Scientist: The target is a peptidase A1 domain-containing protein from Ruthenibacterium: MPFLITDSAAPIAPEALPALKLTEFCGRPARGCIYSYLKCYLHHGDFFYHITVFDETPPSTQCAAVALSGDVSASAWLSLRVGFHSPACLEIHMPASDGSAEVVKSLPCEDASRFSGGDEQGLYWGAQGIIPASVFQQVFGDVLHAGSVLMGNVFLYDTRERAFGAAFSVPADTAVPTNEGMQPLVIVPY

The starting binder is this nanobody: QVQLQESGGGLVQAGGSLRLSCAASGTIVGNYPNGWYRQAPGKEREFVAAILRKGSTFYADSVKGRFTISRDNAKNTVYLQMNSLKPEDTAVYYCAVYEYNPSIRKVLKYWGQGTQVTVSS

Here is the predicted structure of the unmutated complex.
């Protein structure tokens, strides 16, 4: 069952959205596996993201990334990268000669709004923002709508701490975001 | 085997134009992204331009408005039209293409041999 992204004519509160949970961990992180998830929706072609990470004291090197491709091969993809301590970045990635990901261009990107809080699962930080419709049109030639399919994955990683988690399975030695293992994210009407 | 044949480099006066070509075999350029990179003496190789499978293009800021990447799928060839050339455009220009490698189950980047572009003042 693919993960479904709602296309809505109105803003949707995060509480009404399904969570894409990060359940795939590689390596042996010193801080253990960190529960985190993405909530997202589409609104007039804009991709709204809301990331929650259950780490009370995030290191400055910790990043979350939402990786999206409008191409079924996923041989070029967008990565929205953000940390609690680092500004949001929007990058175009392509494979290198060894098949690893390389950043080929950074795009203009509005920073995310940060938040923090707690619930019965623990203390967390989060970031929310928008990838504008114009970015998907510029890079993939598509205006997203109900019926569109994105290939995607979501990551939480820290290269300094050698920690890595993803929503979908990736190769066991993965330490940074990759297009390997991307799954369909299907945009549906609300 | 992916093989690339680059051509069109040379010496040109500032303000002039050149068109680089990259003929590919062992891959279908229209199935993947394609790109041009350049490396000036003493500098690292840098991104210049890319064209994606569906034809969308993007450029390094330093060349936007002056360079145009294009592709002819019938000839399996990628082009870089370079107009309003400046001395700082002097570099070896490399074509990059992609192909699926079934042995490691990954899409890999492949480079051309490079073609020298020299822009005199």
């Amino acid at each position: 069952m693919p993960f479904l992204i709602t296309d809505s004519a109105a803003p949707i509160a995060p509480e009404a959205l399904p969570a894409l949970k990060l359940t795939e961990f590689c390596g042996r992180p010193a801080r253990g596996c960190i529960y985190s998830y993405l909530k997202c929706y589409l609104h007039h072609g804009d991709f709204f993201y809301h990331i929650t990470v259950f780490d009370e004291t995030p290191p400055s090197t910790q990043c979350a990334a939402v990786a999206l491709s409008g191409d079924v091969s996923a041989s070029a993809w967008l990565s929205l990268r953000v940390g609690f301590h680092s500004p949001a970045c929007l990058e175009i990635h392509m494979p290198a000669s060894d098949g690893s990901a390389e950043v080929v261009k950074s795009l203009p990107c509005e920073d995310a709004s940060r938040f923090s809080g707690g619930d019965e699962q623990g203390l967390y930080w989060g970031a929310q923002g928008i990838i504008p419709a114009s970015v998907f049109q510029q890079v993939f030639g598509d205006v997203l709508h109900a019926g569109s399919v994105l290939m995607g994955n979501v990551f939480l990683y820290d290269t300094r701490e050698r920690a890595f988690g993803a929503a979908f399975s990736v190769p066991a030695d993965t330490a940074v975001p990759t297009n390997e293992g991307m799954q369909p994210l299907v945009i549906v009407p609300y | 085997q992916v093989q690339l044949q680059e051509s069109g480099g040379g010496l040109v006066q500032a303000g002039g134009s050149l068109r680089l070509s990259c003929a590919a075999s062992g891959t279908i350029v229209g199935n993947y992204p394609n790109g041009w990179y350049r490396q000036a003496p003493g500098k690292e190789r840098e991104f210049v331009a890319a064209i994606l499978r569906k034809g969308s293009t993007f450029y390094a800021d330093s060349v936007k408005g002056r360079f145009t990447i294009s592709r002819d799928n019938a000839k399996n060839t990628v082009y870089l039209q370079m107009n309003s050339l400046k001395p700082e455009d002097t570099a070896v220009y490399y074509c990059a293409v992609y192909e699926y490698n079934p042995s490691i189950r990954k899409v890999l980047k492949y480079w051309g041999q490079g073609t020298q572009v020299t822009v005199s003042s």

Colleague: The structures and binding outcomes here are all predictions, with no experimental measurements behind them.

Scientist: Numbering each chain sequentially, the binder's Ser56 in CDR2 hydrogen-bonds to the backbone of the target's Gly141. How does affinity change with threonine in place of Ser56?

Colleague: Predicted affinity holds about steady. Threonine trades that bond for contact with the target's Val139, so its extra methyl group may make up the loss. The parent sequence keeps serine.

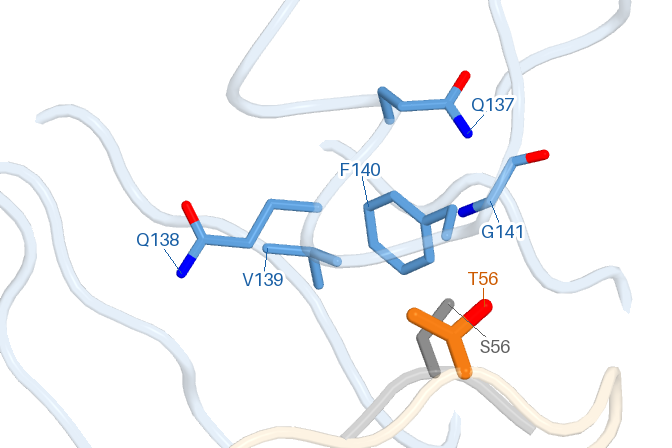
Threonine (orange) in place of Ser56 (gray), with target residues Gln137 to Gly141 in blue. Throughout, dashed lines are the polar contacts of just the one model drawn; the text goes by what most predictions agree on, which may be fewer bonds.

Scientist: I'm thinking about arginine in place of Ser56, at that same contact with Gly141. Is it worth it?

Colleague: Probably not. Binding is predicted to fall sharply, and no reliable bound structure emerges. A site that accepts serine and threonine may lack room for a long, charged side chain.

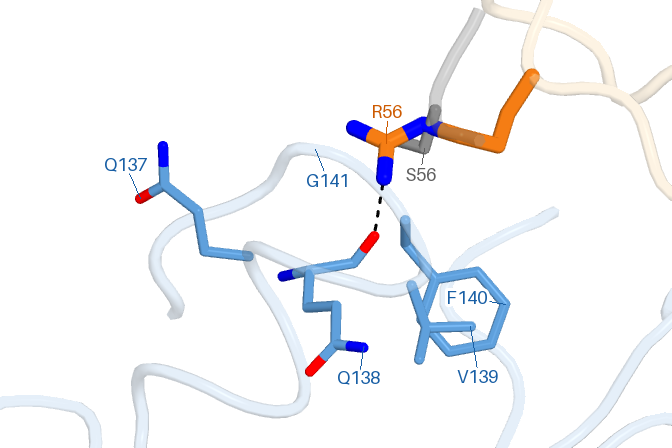
Arginine in place of Ser56, beside the target's Val139, Phe140 and Gly141.

Scientist: Tyr98 in CDR3 rests against the target's Met94 and Pro95. Is the binder worse with phenylalanine in place of Tyr98?

Colleague: Yes, it is predicted to bind far worse, with no dependable placement on the target. Only the hydroxyl is removed, which suggests a polar group is useful here, though tyrosine's contacts don't explain so large a loss.

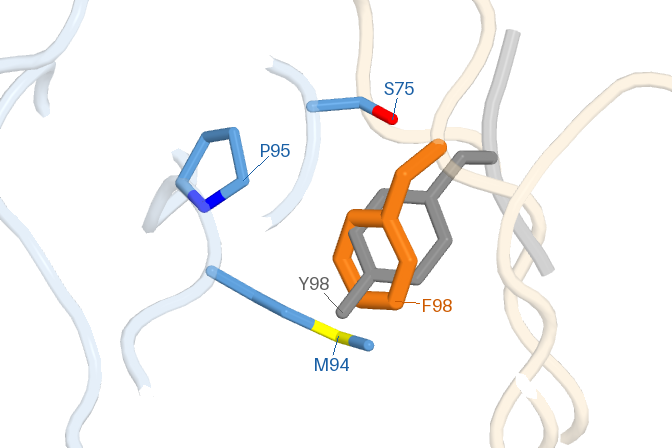
Phenylalanine in place of Tyr98, with the target's Ser75, Met94 and Pro95.

Scientist: Ala50 in CDR2 grazes the target's Met94, and Lys106 in CDR3 lies against its Gly99 and Glu180. I need something at least as good as the parent sequence. Does methionine in place of Ala50, with arginine in place of Lys106, clear that bar?

Colleague: No, predicted binding falls far short, and the complex is uncertain. Methionine may crowd Met94, but I can't separate the two substitutions.

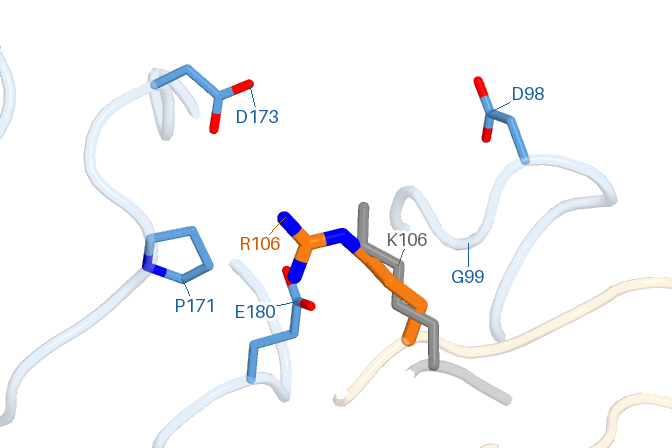
Arginine in place of Lys106, overlaid on the parent's pose near the target's Asp98, Gly99 and Glu180.

Scientist: Tyr32 in CDR1 just brushes the target's Ser75, while Arg53 in CDR2 contacts its Asp71 and forms a salt bridge there. Describe the effect of asparagine in place of Tyr32 together with lysine in place of Arg53.

Colleague: Predicted affinity drops steeply, leaving no convincing binding mode. Lysine keeps the charge but changes its geometry, and asparagine gives up an aromatic surface. This pair doesn't show which matters.

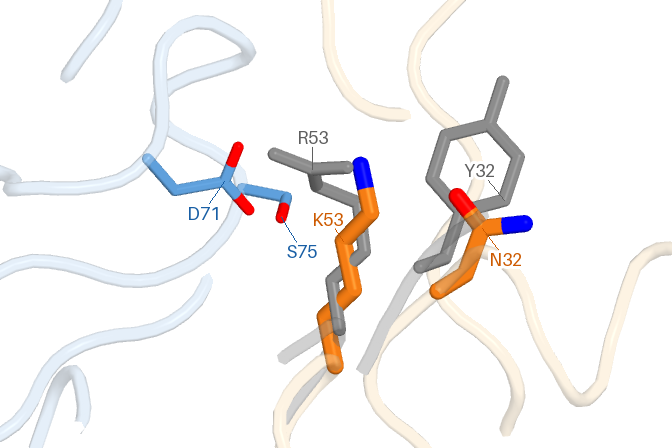
Asparagine in place of Tyr32 and lysine in place of Arg53, with the target's Asp71 and Ser75.

Scientist: Lys54 in CDR2 forms a salt bridge with the target's Asp142, next to where Ser56 meets Gly141. Is arginine in place of Lys54, plus glutamate in place of Ser56, worthwhile?

Colleague: Probably not, as a large loss of binding is predicted, with no trustworthy structure. Glutamate brings extra length and a negative charge near Asp142, a plausible problem, though arginine could contribute too.

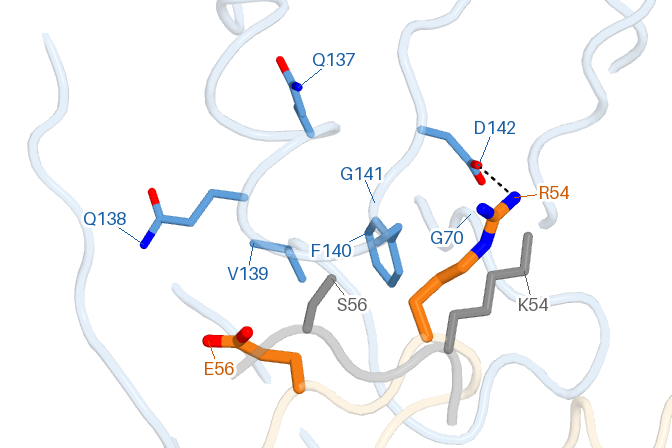
Arginine in place of Lys54 and glutamate in place of Ser56, near the target's Gly70, Gly141 and Asp142.

Scientist: Back to the binder's contact with Gly99 and Glu180. Does methionine in place of Lys106 weaken binding?

Colleague: No, it is expected to bind about the same. Methionine touches both of those target residues, so a long, flexible chain seems sufficient without the charge. The substitution isn't carried forward.

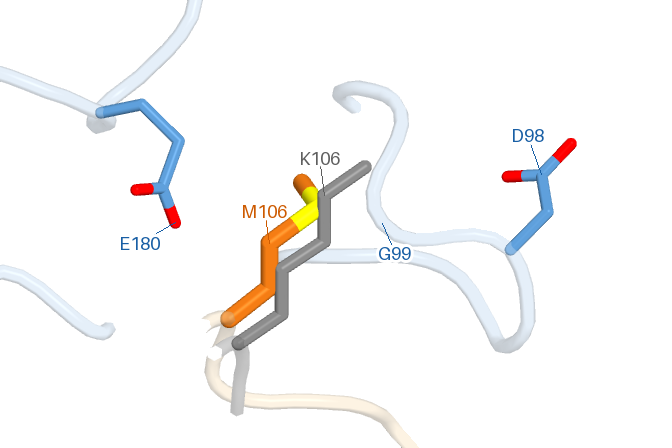
Methionine in place of Lys106, with the target's Asp98, Gly99 and Glu180.

Scientist: The backbone of Tyr59 in CDR2 hydrogen-bonds to the target's Lys105, and Leu108 in CDR3 sits against its Ser97 and Asp98. Does a variant with isoleucine in place of Tyr59 and phenylalanine in place of Leu108 at least match the parent sequence?

Colleague: No, its computed binding is far weaker and its position is unclear. Branched isoleucine might shift the backbone, or the phenyl ring might fit poorly against the target's loop.

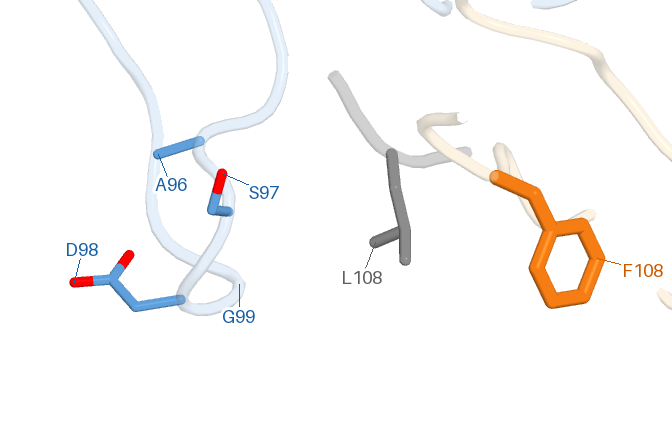
Phenylalanine in place of Leu108, beside target residues Ala96 to Gly99.

Scientist: What happens with only threonine in place of Leu108, at that contact with Ser97 and Asp98?

Colleague: Predicted affinity falls a long way, and no credible complex forms. Threonine is shorter and more polar, so leucine's shape may support either the contact or the conformation of CDR3.

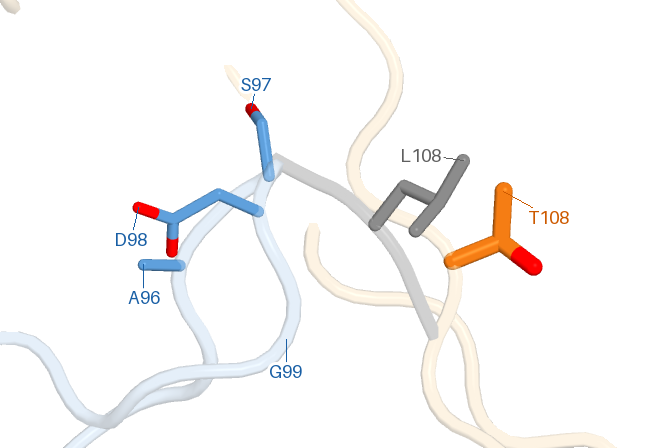
Threonine in place of Leu108, beside target residues Ala96 to Gly99.

Scientist: Would leucine in place of Arg53, the partner of the target's Asp71, be worth making?

Colleague: Probably not. Binding is predicted to be much weaker, with no settled pose. A likely reason is that a hydrophobic side chain is a poor neighbour for a carboxylate.

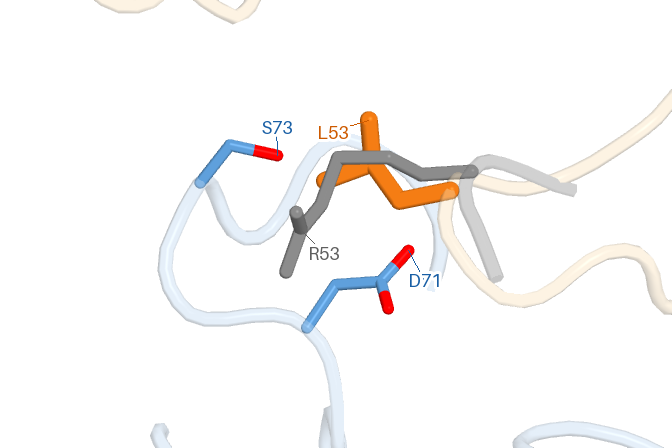
Leucine in place of Arg53, with the target's Asp71 and Ser73.

Scientist: Lys109 in CDR3 lies against the target's Ala96, bonds through its backbone to Ala96 and Ser97, and makes a salt bridge with Glu102. Is the binder worse with threonine in place of Lys109?

Colleague: Yes, far worse by prediction, and it can't be placed reliably. Threonine cannot supply the salt bridge, and its branching may disturb the backbone pairing.

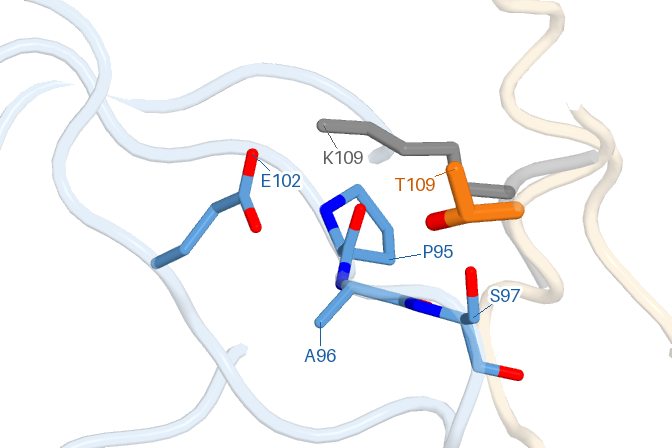
Threonine in place of Lys109, overlaid on the parent's pose with the target's Ala96, Ser97 and Glu102.

Scientist: Phe58 in CDR2 covers Ile92, Val104 and Lys105 on the target's strands. Is glycine in place of Phe58 at least as good?

Colleague: No, modelled binding falls far short, without a clear bound arrangement. Removing the side chain probably uncovers a largely hydrophobic patch and loosens the binder's backbone.

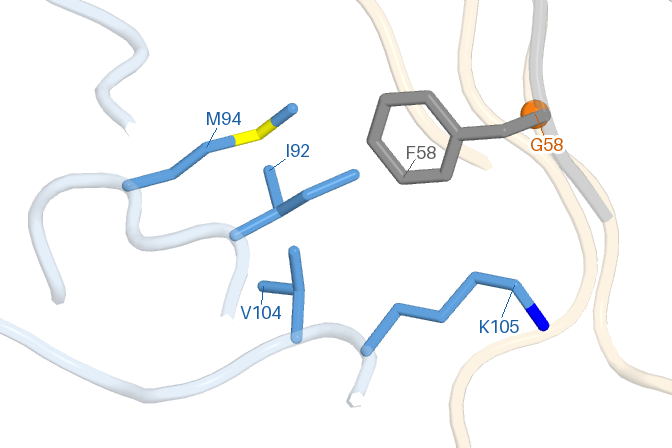
Glycine in place of Phe58, overlaid on the parent's pose with the target's Ile92, Val104 and Lys105.

Scientist: Over that same patch, describe the change with isoleucine in place of Phe58.

Colleague: Predicted affinity rises, and this variant becomes the parent sequence. Isoleucine keeps contact with the target's Ile92 and Lys105 but leaves Val104, while the binder's Ala50 now settles against Met94. A more compact hydrophobic group may let the surfaces sit closer.

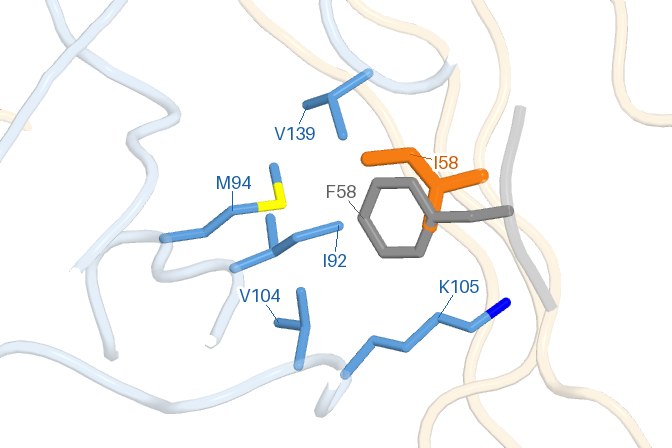
Isoleucine in place of Phe58, with the target's Ile92, Met94, Val104 and Lys105.

Scientist: I'm considering leucine in place of Tyr98, where the ring meets the target's Met94 and Pro95. Worth it?

Colleague: Probably not, since binding is predicted to fall. Leucine keeps both contacts, but CDR3 rearranges. The binder's Lys109 loses its backbone pairing with Ala96 and bonds to the Pro95 backbone instead. Its Lys106 leaves Gly99 and Leu108 leaves Asp98, while its Tyr100 and Val107 gain contacts with Ser73 and Ser75. Those gains apparently don't compensate, and tyrosine stays.

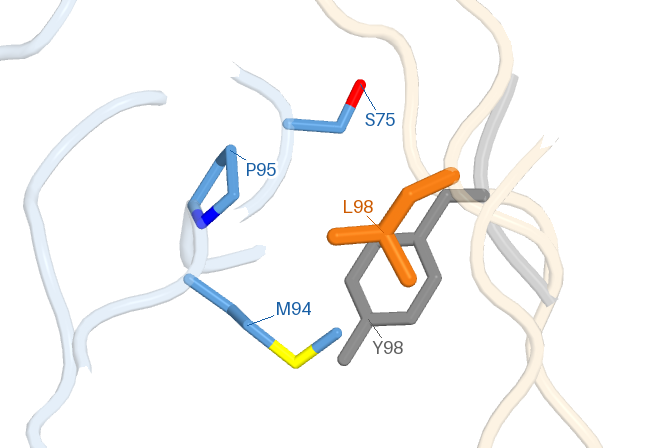
Leucine in place of Tyr98, with the target's Ser75, Met94 and Pro95.

Scientist: Pro33 in CDR1 touches the target's Ser75 and Met94, and Arg53 still pairs with Asp71. Is the binder worse with alanine in place of Pro33 and lysine in place of Arg53?

Colleague: No, it is predicted to bind better, and both substitutions join the parent sequence. Alanine only skims Ser75 and Met94, lysine has no lasting target contact, and the binder's Leu108 loses Asp98. These contacts don't explain the gain, and neither substitution can take the credit alone. The Asp71 salt bridge does appear dispensable in this variant.

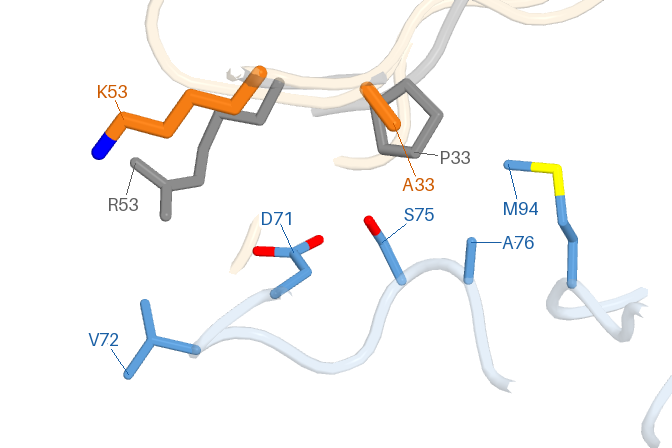
Alanine in place of Pro33 and lysine in place of Arg53, with the target's Asp71, Ser75 and Met94.

Scientist: In this parent sequence, Ile58 rests on the target's Ile92. Does tyrosine in place of Ile58 bind at least as well?

Colleague: No, the prediction falls far short. Tyrosine reaches Ile92, Val104 and Lys105, the binder's Ala33 backbone bonds to Ser75, and its Lys53 pairs with Asp71. However, its Leu52 and Ser56 lose the target's Phe140, and Tyr59 loses its backbone bond to Lys105. The bulkier ring may push CDR2 out of position, so the added contacts come at a cost.

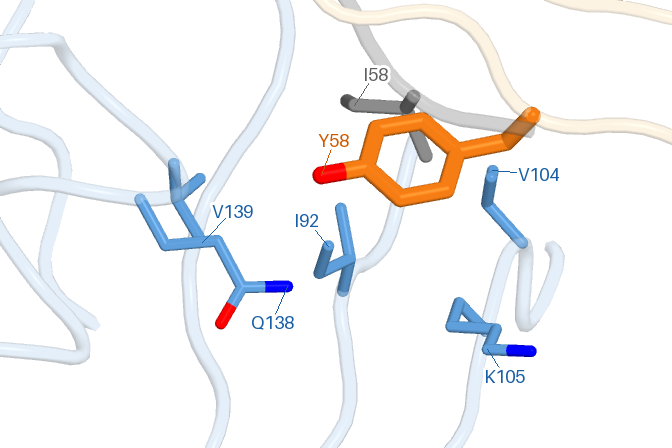
Tyrosine in place of Ile58, with the target's Ile92, Val104 and Lys105.

Scientist: And how does affinity respond to tryptophan in place of Tyr98, against the target's Met94 and Pro95?

Colleague: Predicted affinity rises, and the substitution is kept. Tryptophan preserves both contacts and adds a hydrogen bond to the Pro95 backbone. This site seems to suit an aromatic ring carrying a hydrogen-bond donor, a combination that phenylalanine and leucine both lack.

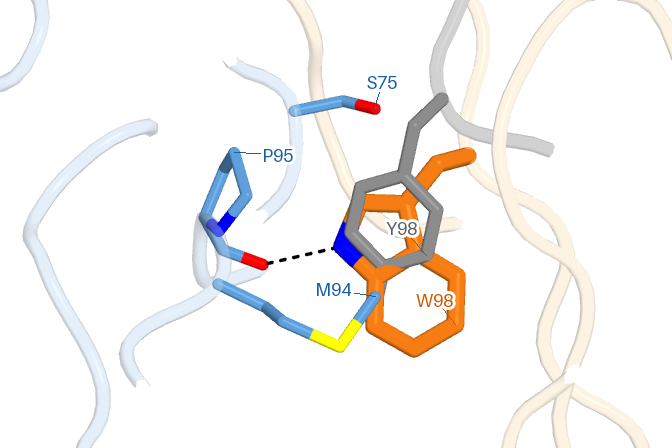
Tryptophan in place of Tyr98, with the target's Ser75, Met94 and Pro95.

Scientist: Which design comes out best overall?

Colleague: The one carrying Ala33, Lys53, Ile58 and Trp98. It is predicted to bind far better than the starting nanobody, with a confidently modelled interface: QVQLQESGGGLVQAGGSLRLSCAASGTIVGNYANGWYRQAPGKEREFVAAILKKGSTIYADSVKGRFTISRDNAKNTVYLQMNSLKPEDTAVYYCAVWEYNPSIRKVLKYWGQGTQVTVSS

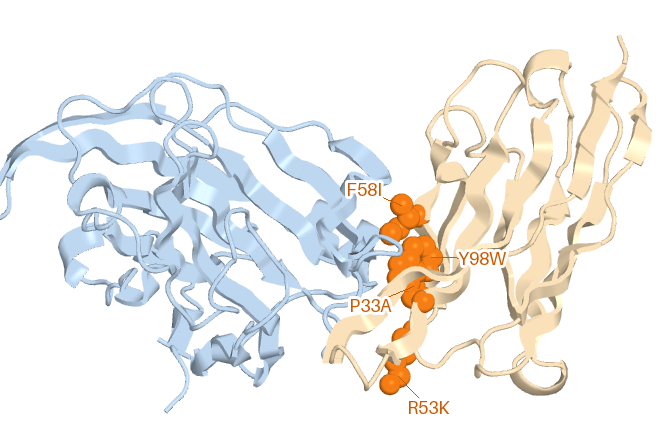
The whole final complex, with the target pale blue, the binder pale orange and side chains that differ from the start as orange spheres.

Scientist: So what does this target want from a binder?

Colleague: The predictions favor well-fitted hydrophobic contacts on its strands. That means tryptophan at binder position 98 against Met94 and Pro95, and compact isoleucine at 58 against Ile92 and Lys105. The binder's Phe47 and Leu52, never varied, add cover over Val104, Met94 and Val139.

Polar contacts surround these. The binder's Lys109 pairs with the Ala96 backbone and with Glu102, and its Lys54 and Asp61 form salt bridges with Asp142 and Lys105. Its Tyr37, Tyr59 backbone and Trp111 supply hydrogen bonds.

The predictions also favor a small hydroxyl-bearing residue at 56, leucine at 108, and Ala33 and Lys53 taken together, while 106 tolerates methionine. They argue against long, charged residues at 56, leucine at 53, glycine or tyrosine at 58, phenylalanine or leucine at 98, and threonine at 108 or 109.